Target: thioredoxin domain-containing protein from a Patescibacteria group bacterium: MGVVLVLVVVGGYVFFTKEDTSPPTLVNEESSRNTADQDVKKEAETQPAVVAAGSYEVYAPEKLAKAKDGKVLLFFRASWCPSCKALDADIRAHLKDIPKGVTILEVDYDKYTDLKQKYGVIMQHTLVQVDADGKQIVKWSASPTLASVVSNIQ
Starting binder, a minibinder of 91 residues: DEEEMREKFRDIRKQFKALVREYRLNKDYMSDEAKRNFRSLFRQMEREFYGSYRDMYAKYYDDDDFDEEEFREIYDFYLREIKVIRREFLD

Predicted structure:
Amino acid sequence: MGVVLVLVVVGGYVFFTKEDTSPPTLVNEESSRNTADQDVKKEAETQPAVVAAGSYEVYAPEKLAKAKDGKVLLFFRASWCPSCKALDADIRAHLKDIPKGVTILEVDYDKYTDLKQKYGVIMQHTLVQVDADGKQIVKWSASPTLASVVSNIQ
Amino acid sequence: DEEEMREKFRDIRKQFKALVREYRLNKDYMSDEAKRNFRSLFRQMEREFYGSYRDMYAKYYDDDDFDEEEFREIYDFYLREIKVIRREFLD
């Protein structure tokens, strides 16, 4: 009878579950729930007016279209930049606090020279809110936290 | 004005030199990984600073988009980054 009594590990008292037999299949739900995406395709227009949850994503040109139904911020950061890393960490620690309809896009400061020229970005840790046509709405720098970033959204 | 920009440029260069000097005085207390990270980070910061300053000078001479506040923000940004690096690696 090999039913491992899943010795219930209670709050750090019994972390001695030496066999990490916790059934990973139970935690499979996050990734496998995406199957709904395929079925919803033919109802792409059914979005029952639910504004998408806020998100923090890597920039790609097609993602500017999200500004048609929400707000898009470009976050110009360099990989070396300590203050940029601090903001990145704060955003990732508070993803659920990104307002609905807001998309923050990480832009590689060294890769996207054309974007820097377009928006006049000459330092790291710069944020630019853009409309769906890619026009600048507002530009600012050095927000230390997600809350500070959000306070600048127009 | 142009003289203020040159003074700020020299000040950041002086701060870079000070940071390197402090690193050399403290590196014996750092792991090999921390030393590699510091050197890589410093080199990237220095390169980006010179790039940012060059671009600001181009805006200045083009007369179109020069913004004195933006110039001050660049200066203040690098002072802050130097302070953070000092705290993270040398304190």

Nothing here is measured in a laboratory: the structures are computed models, and each effect is called from how a structure prediction model rates the interface.

## Variant 1: K59→R and E70→Q

The first template is the starting binder. K59 lies in the binder's helix 2 and E70 in its helix 3. The model does not place this binder on the target with any confidence, so neither residue has a reliable contact to describe. In the K59→R, E70→Q variant, predicted recognition of the target is about equal to that of the template. The placement remains uncertain, and the contacts cannot explain the result. The first substitution keeps a positive charge and the second removes a negative one, but neither effect can be read from an unsettled model. The starting binder remains the template.

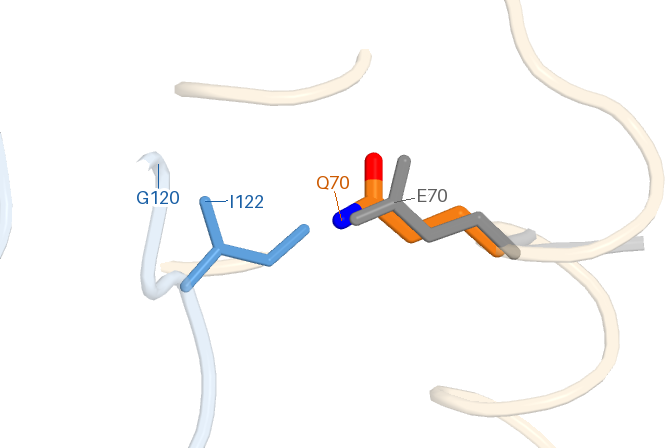
Close-up of E70→Q near target residues G120 and I122, with the old side chain gray, the new one orange, the target's residues blue, and the old binder laid onto the new pose. These views use one predicted model apiece and draw its polar contacts as dashes; the text goes by what most predictions agree on, which may be fewer bonds.

## Variant 2: V20→K, L41→Q and R80→M

These substitutions fall in helices 1, 2 and 3 of the binder, respectively. The template is still the starting binder, so the old residues have no dependable contacts. According to the prediction, the V20→K, L41→Q, R80→M variant binds the target far better than the template. The binder now takes a defined position: Q41 rests against the target's W80 and M80 against its A142, while K20 has no steady target contact. A likely contribution is that methionine, uncharged and flexible, suits small, apolar A142 better than arginine does. The three substitutions arrive together, so none can be credited alone. This variant becomes the template.

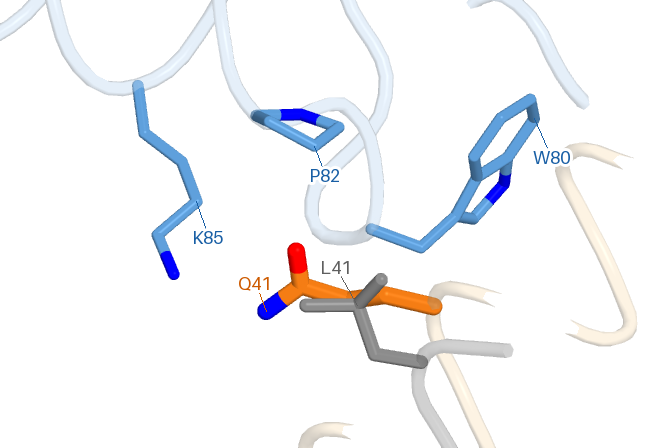
Close-up of L41→Q with target residues W80, P82 and K85.

## Variant 3: E73→K and M80→Q

Both positions are in helix 3. In the template, E73 makes only slight contact with the target's M123, and M80 sits against A142. With E73→K and M80→Q, the binder is expected to bind far less tightly. The model loses its confident placement, so K73 and Q80 have no contacts that can be trusted. One plausible factor is polarity, since glutamine is a poorer partner for apolar A142 than methionine. The charge reversal at position 73 may matter as well, and the pair cannot be separated. The template is unchanged.

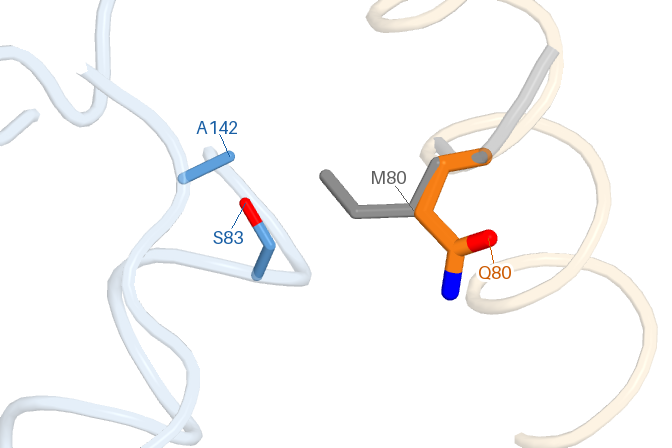
Close-up of M80→Q with target residues S83 and A142, the variant laid onto the earlier design's pose.

## Variant 4: E48→W and E70→Y

E48, in helix 2, lies against the target's W80 and Y109 and hydrogen-bonds to Y109. E70, in helix 3, rests on I122. In the E48→W, E70→Y variant, predicted recognition of the target is far poorer than in the template. No dependable placement remains for either new side chain. Both substitutions replace a charged residue with a much larger aromatic one, and the likely problem is that this bulk does not fit where the glutamates do. Which position matters more is unresolved. The template stays as it is.

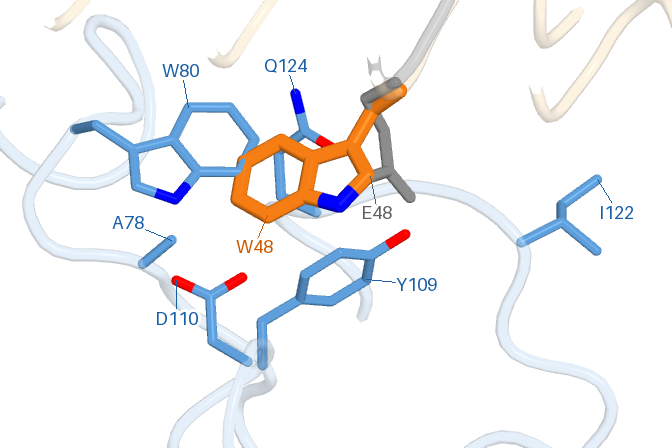
Close-up of E48→W with target residues A78, W80, Y109, D110, I122 and Q124, the variant laid onto the earlier design's pose.

## Variant 5: I74→M and E81→N

Both residues belong to helix 3. I74 contacts the target's I122. E81 touches P82 and S83, and hydrogen-bonds to both the backbone and the side chain of S83. According to the prediction, the I74→M, E81→N variant binds the target far worse than the template. The confident placement disappears again. The chemistry offers no clear explanation: methionine is still apolar, and asparagine can still form hydrogen bonds. The two effects are also inseparable here. The variant is not carried forward.

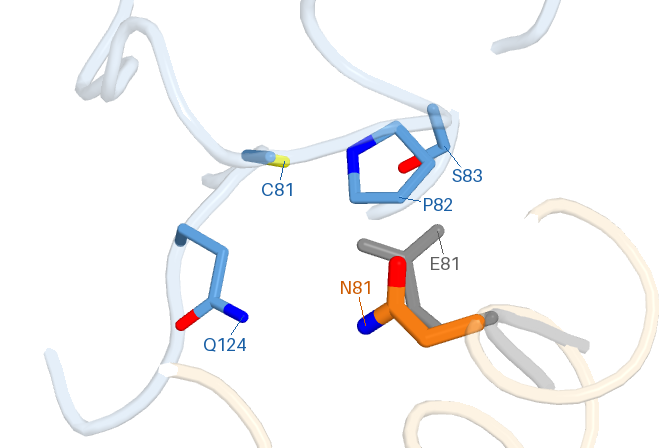
Close-up of E81→N with target residues C81, P82, S83 and Q124, the variant laid onto the earlier design's pose.

## Variant 6: F77→L

F77, in helix 3, contacts the target's M123, Q124 and H125. With F77→L, the binder is expected to bind more tightly. L77 keeps all three contacts while the binder shifts around it. E73 and I74 now meet M123, and M80 reaches S83. In exchange, E81 loses P82, and E88 loses a salt bridge with the target's K85. The probable reason is size: leucine stays apolar but takes less room than phenylalanine, which may let its neighbors settle against M123. As this is a single substitution, the predicted gain belongs to it. This variant is the new template.

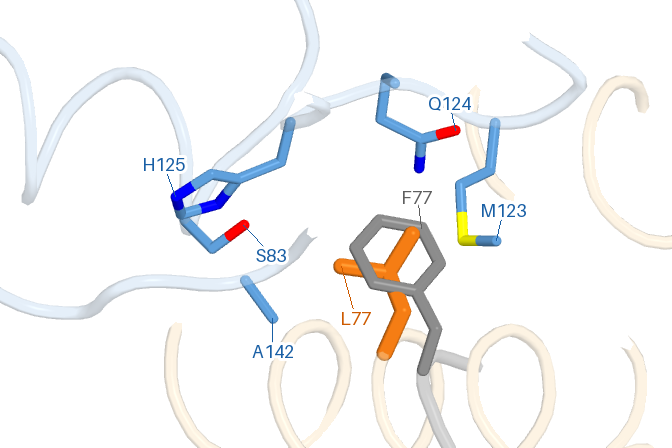
Close-up of F77→L with target residues S83, M123, Q124, H125 and A142.

## Variant 7: E73→N and E81→I

In helix 3 of the template, E73 rests on the target's M123. E81 lies against S83 and hydrogen-bonds to its backbone, its side chain and the side chain of Q124. In the E73→N, E81→I variant, predicted recognition of the target is far poorer than in the template. N73 makes only light contact with M123 and S141, and I81 only light contact with P82, S83 and Q124. The pose shifts: L77 gains A142, but E48 loses Y109. Isoleucine's side chain cannot form the hydrogen bonds that E81 provides, a likely cost, although E73→N may share the blame. The template stands.

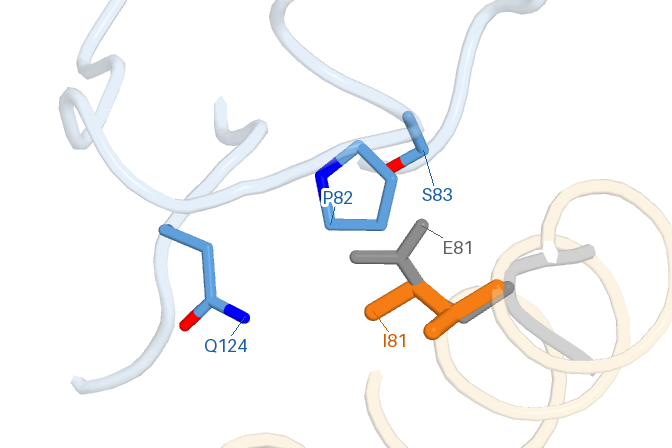
Close-up of E81→I with target residues P82, S83 and Q124, the old binder laid onto the new pose.

## Variant 8: Q41→E and E48→D

Both positions are in helix 2. Q41 lies against the target's W80, while E48 contacts W80 and Y109 and hydrogen-bonds to Y109. According to the prediction, the Q41→E, E48→D variant binds the target far worse than the template. E41 gains a salt bridge with K85. D48 keeps W80 but loses Y109 and comes close to D110, and E73 no longer meets M123. The nearness of two negative charges, D48 and the target's D110, is a plausible cost that the new salt bridge does not repay. The separate contributions remain unknown, and the template is retained.

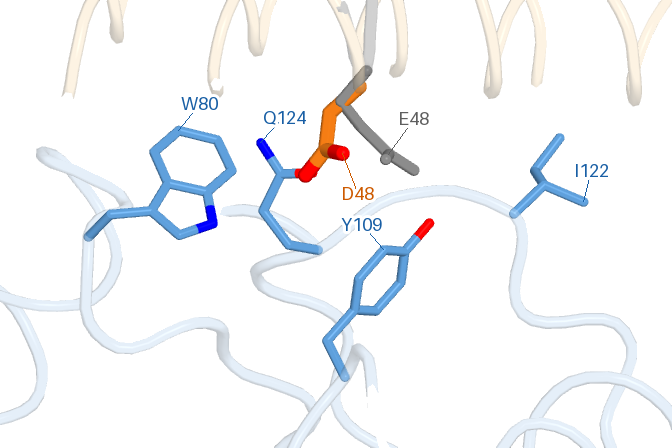
Close-up of E48→D with target residues W80, Y109, I122 and Q124.

## Variant 9: I74→L, E81→P and V84→E

All three residues are in helix 3. I74 touches the target's I122 and M123, E81 holds its hydrogen bonds to S83 and Q124, and V84 lies against P82. With I74→L, E81→P and V84→E, the binder is expected to bind far less tightly. No reliable placement survives. Proline tends to disrupt a helix and its side chain cannot hydrogen-bond, so E81→P is a reasonable suspect; V84→E also puts a charge where an apolar residue met P82. The combination does not settle which dominates. The template does not change.

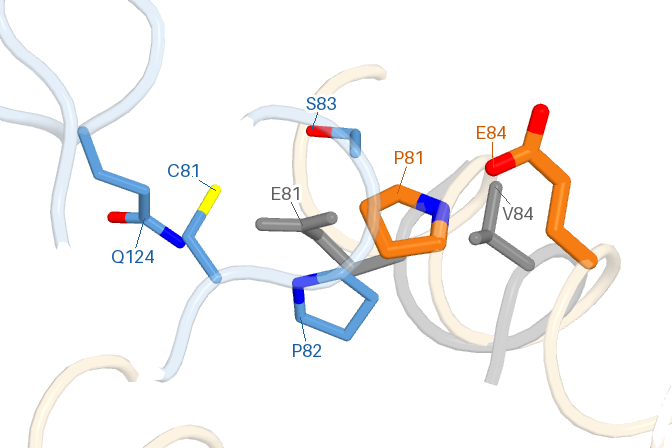
Close-up of E81→P and V84→E with target residues C81, P82, S83 and Q124, the variant laid onto the earlier design's pose.

## Variant 10: E70→D, M80→A and E81→M

These positions are also in helix 3. E70 rests on the target's I122 and forms a salt bridge with K139. M80 contacts S83 and A142, and E81 hydrogen-bonds to S83 and Q124. In the E70→D, M80→A, E81→M variant, predicted recognition of the target is far poorer than in the template. The model again gives no trustworthy position for the new residues. Methionine at position 81 cannot replace glutamate's hydrogen bonds, which may account for part of the loss, but the three changes are not separable. The earlier template is kept.

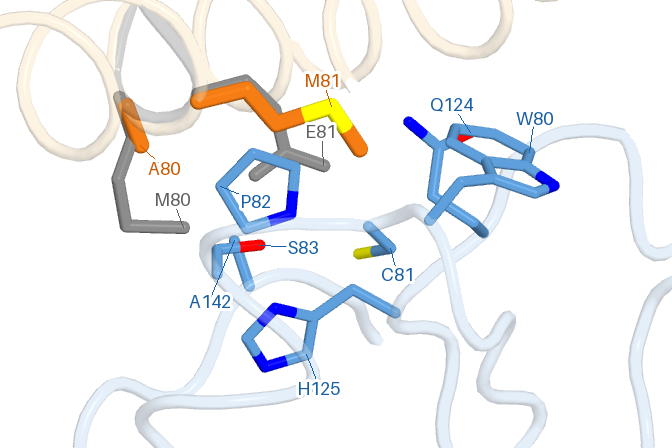
Close-up of E81→M and M80→A with target residues W80, C81, P82, S83, Q124, H125 and A142, the variant laid onto the earlier design's pose.

## Variant 11: I12→V and V84→I

I12, in helix 1, has no steady contact with the target. V84, in helix 3, lies against the target's P82. According to the prediction, the I12→V, V84→I variant binds the target better than the template. I84 covers both P82 and S83, while V12 still has no steady contact. The pose shifts: Q41 hydrogen-bonds to the backbone of W80 and reaches P82, and D55 meets I122. E48 loses Y109, and I74 loses I122. The slightly larger isoleucine probably adds useful apolar contact, though an indirect effect of I12→V cannot be excluded. This variant becomes the template.

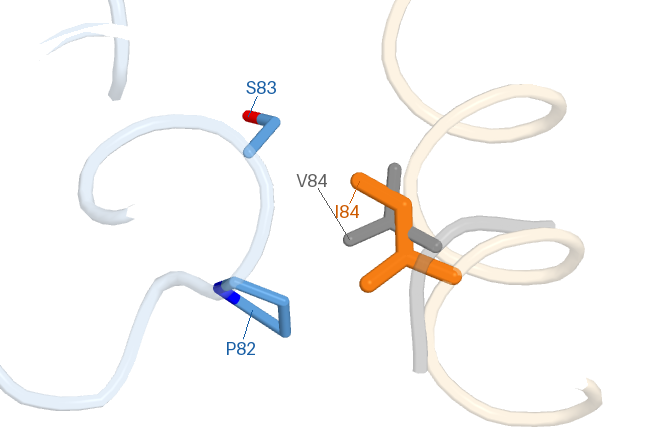
Close-up of V84→I with target residues P82 and S83.

## Variant 12: Q44→G and D62→Y

Both positions lie in helix 2. Q44 rests against the target's W80, and D62 has no steady target contact. With Q44→G and D62→Y, the binder is expected to bind about as tightly. G44 retains only a trace of contact with W80, and Y62 has none that is steady. Elsewhere, Q41 exchanges its hydrogen bond to the W80 backbone for contact with the W80 side chain, E48 regains Y109, and E73 loses W140. K59 also moves away from the like-charged K139. These gains may offset the losses. The template remains in place.

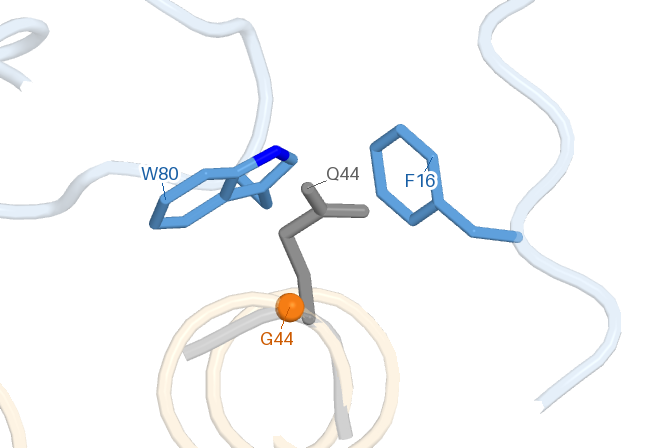
Close-up of Q44→G with target residues F16 and W80, the old binder laid onto the new pose.

## Variant 13: E70→Q, I74→L and E81→Q

In helix 3, E70 touches the target's I122 and pairs with K139, I74 touches M123, and E81 hydrogen-bonds to S83 and Q124. In the E70→Q, I74→L, E81→Q variant, predicted recognition of the target is about equal to that of the template. Q70 keeps I122 without the salt bridge, and L74 keeps M123. Q81 hydrogen-bonds to the side chains of S83 and Q124 but not to the S83 backbone. Q41 loses P82, and D55 loses I122. The likely reason for the small net effect is that each new residue resembles the old in size and preserves much of its contact. The template is unchanged.

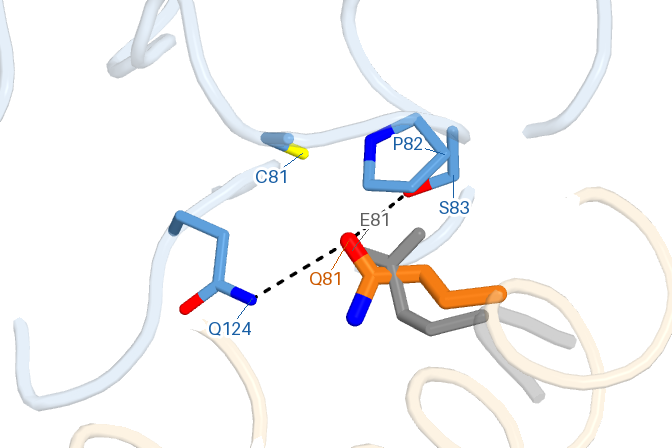
Close-up of E81→Q with target residues C81, P82, S83 and Q124.

## Variant 14: E81→N

This substitution tests position 81 alone. E81 lies against the target's S83 and hydrogen-bonds to its backbone, its side chain and Q124. According to the prediction, the E81→N variant binds the target about as well as the template. N81 keeps every interaction with S83 and loses only Q124. Asparagine is shorter but still polar, which probably suffices here. The same substitution accompanies a large predicted loss in variant 5, but there it is paired with I74→M in an earlier template. The current template is kept.

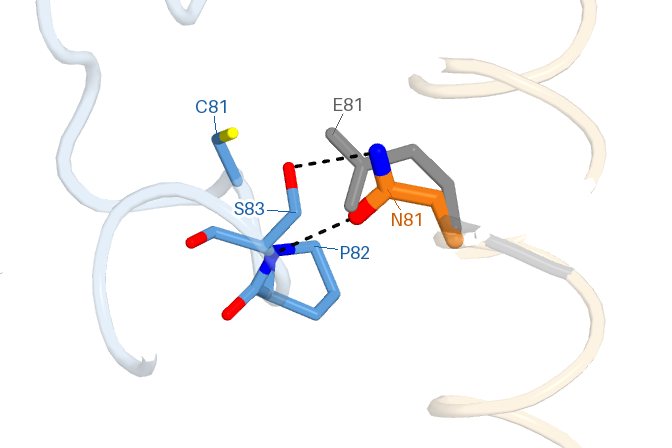
Close-up of E81→N with target residues C81, P82 and S83, the old binder laid onto the new pose.

## Variant 15: E48→R, S52→A and E73→W

E48 and S52 are in helix 2, and E73 is in helix 3. E48 rests on the target's W80, and S52 hydrogen-bonds to the backbone of I122. E73 contacts M123, W140 and S141, with a hydrogen bond to the S141 backbone. With E48→R, S52→A and E73→W, the binder is expected to bind less tightly. R48 keeps W80, but A52 has no steady contact. W73 meets K139, W140 and S141 without the hydrogen bond. M80 and E81 gain contacts, while Q41 and Q44 lose theirs. The likely cost is the loss of two hydrogen bonds that alanine and the new tryptophan do not replace, though no single change is isolated. The template holds.

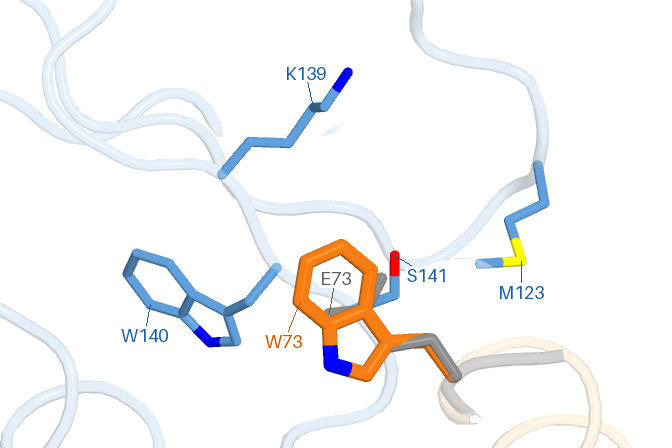
Close-up of E73→W with target residues M123, K139, W140 and S141, the old binder laid onto the new pose.

## Best predicted design

The best design overall is variant 11, which carries I12→V, V20→K, L41→Q, F77→L, R80→M and V84→I. It is predicted to bind far better than the starting binder, with a confidently modelled interface.

Final binder: DEEEMREKFRDVRKQFKALKREYRLNKDYMSDEAKRNFRSQFRQMEREFYGSYRDMYAKYYDDDDFDEEEFREIYDLYLMEIKIIRREFLD

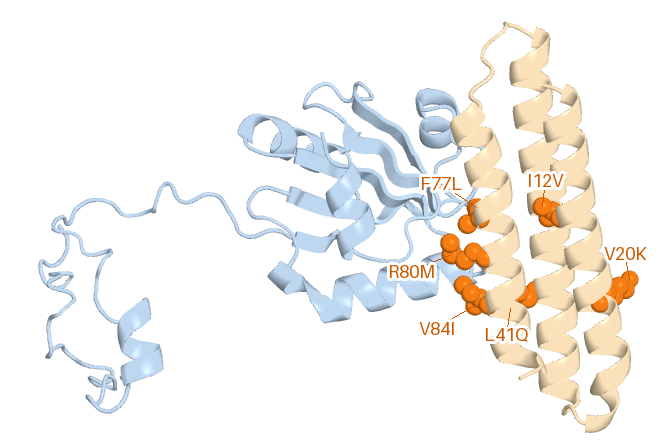
The whole final complex, with the target pale blue, the binder pale orange, and the side chains that differ from the start shown as orange spheres.

## What this target favors

The predictions favor a binder that sets helices 2 and 3 against three stretches of the target: W80 to S83, I122 to H125, and K139 to A142.

Helix 3 needs apolar side chains of the right size. Leucine at 77 has the clearest support, because it is tested alone and outperforms phenylalanine. Isoleucine at 84 suits P82 and S83, and methionine at 80 suits S83 and A142, but both enter alongside other changes. Position 74 accepts isoleucine or leucine.

Position 81 favors a polar side chain that can hydrogen-bond to S83. Asparagine alone holds level with glutamate, and glutamine does so in combination. Isoleucine, proline and methionine appear only in much poorer variants, always with other changes. Glutamate is the safest choice at 73, and position 70 tolerates glutamate or glutamine.

On helix 2, glutamine at 41, glutamate at 48 and serine at 52 serve W80 and the I122 backbone. Their replacements coincide with predicted losses but are never isolated. Position 44 appears more forgiving.

The features to avoid are large aromatics in place of the interface glutamates, a negative charge close to D110, and proline within helix 3. These cautions rest on combined substitutions and remain provisional.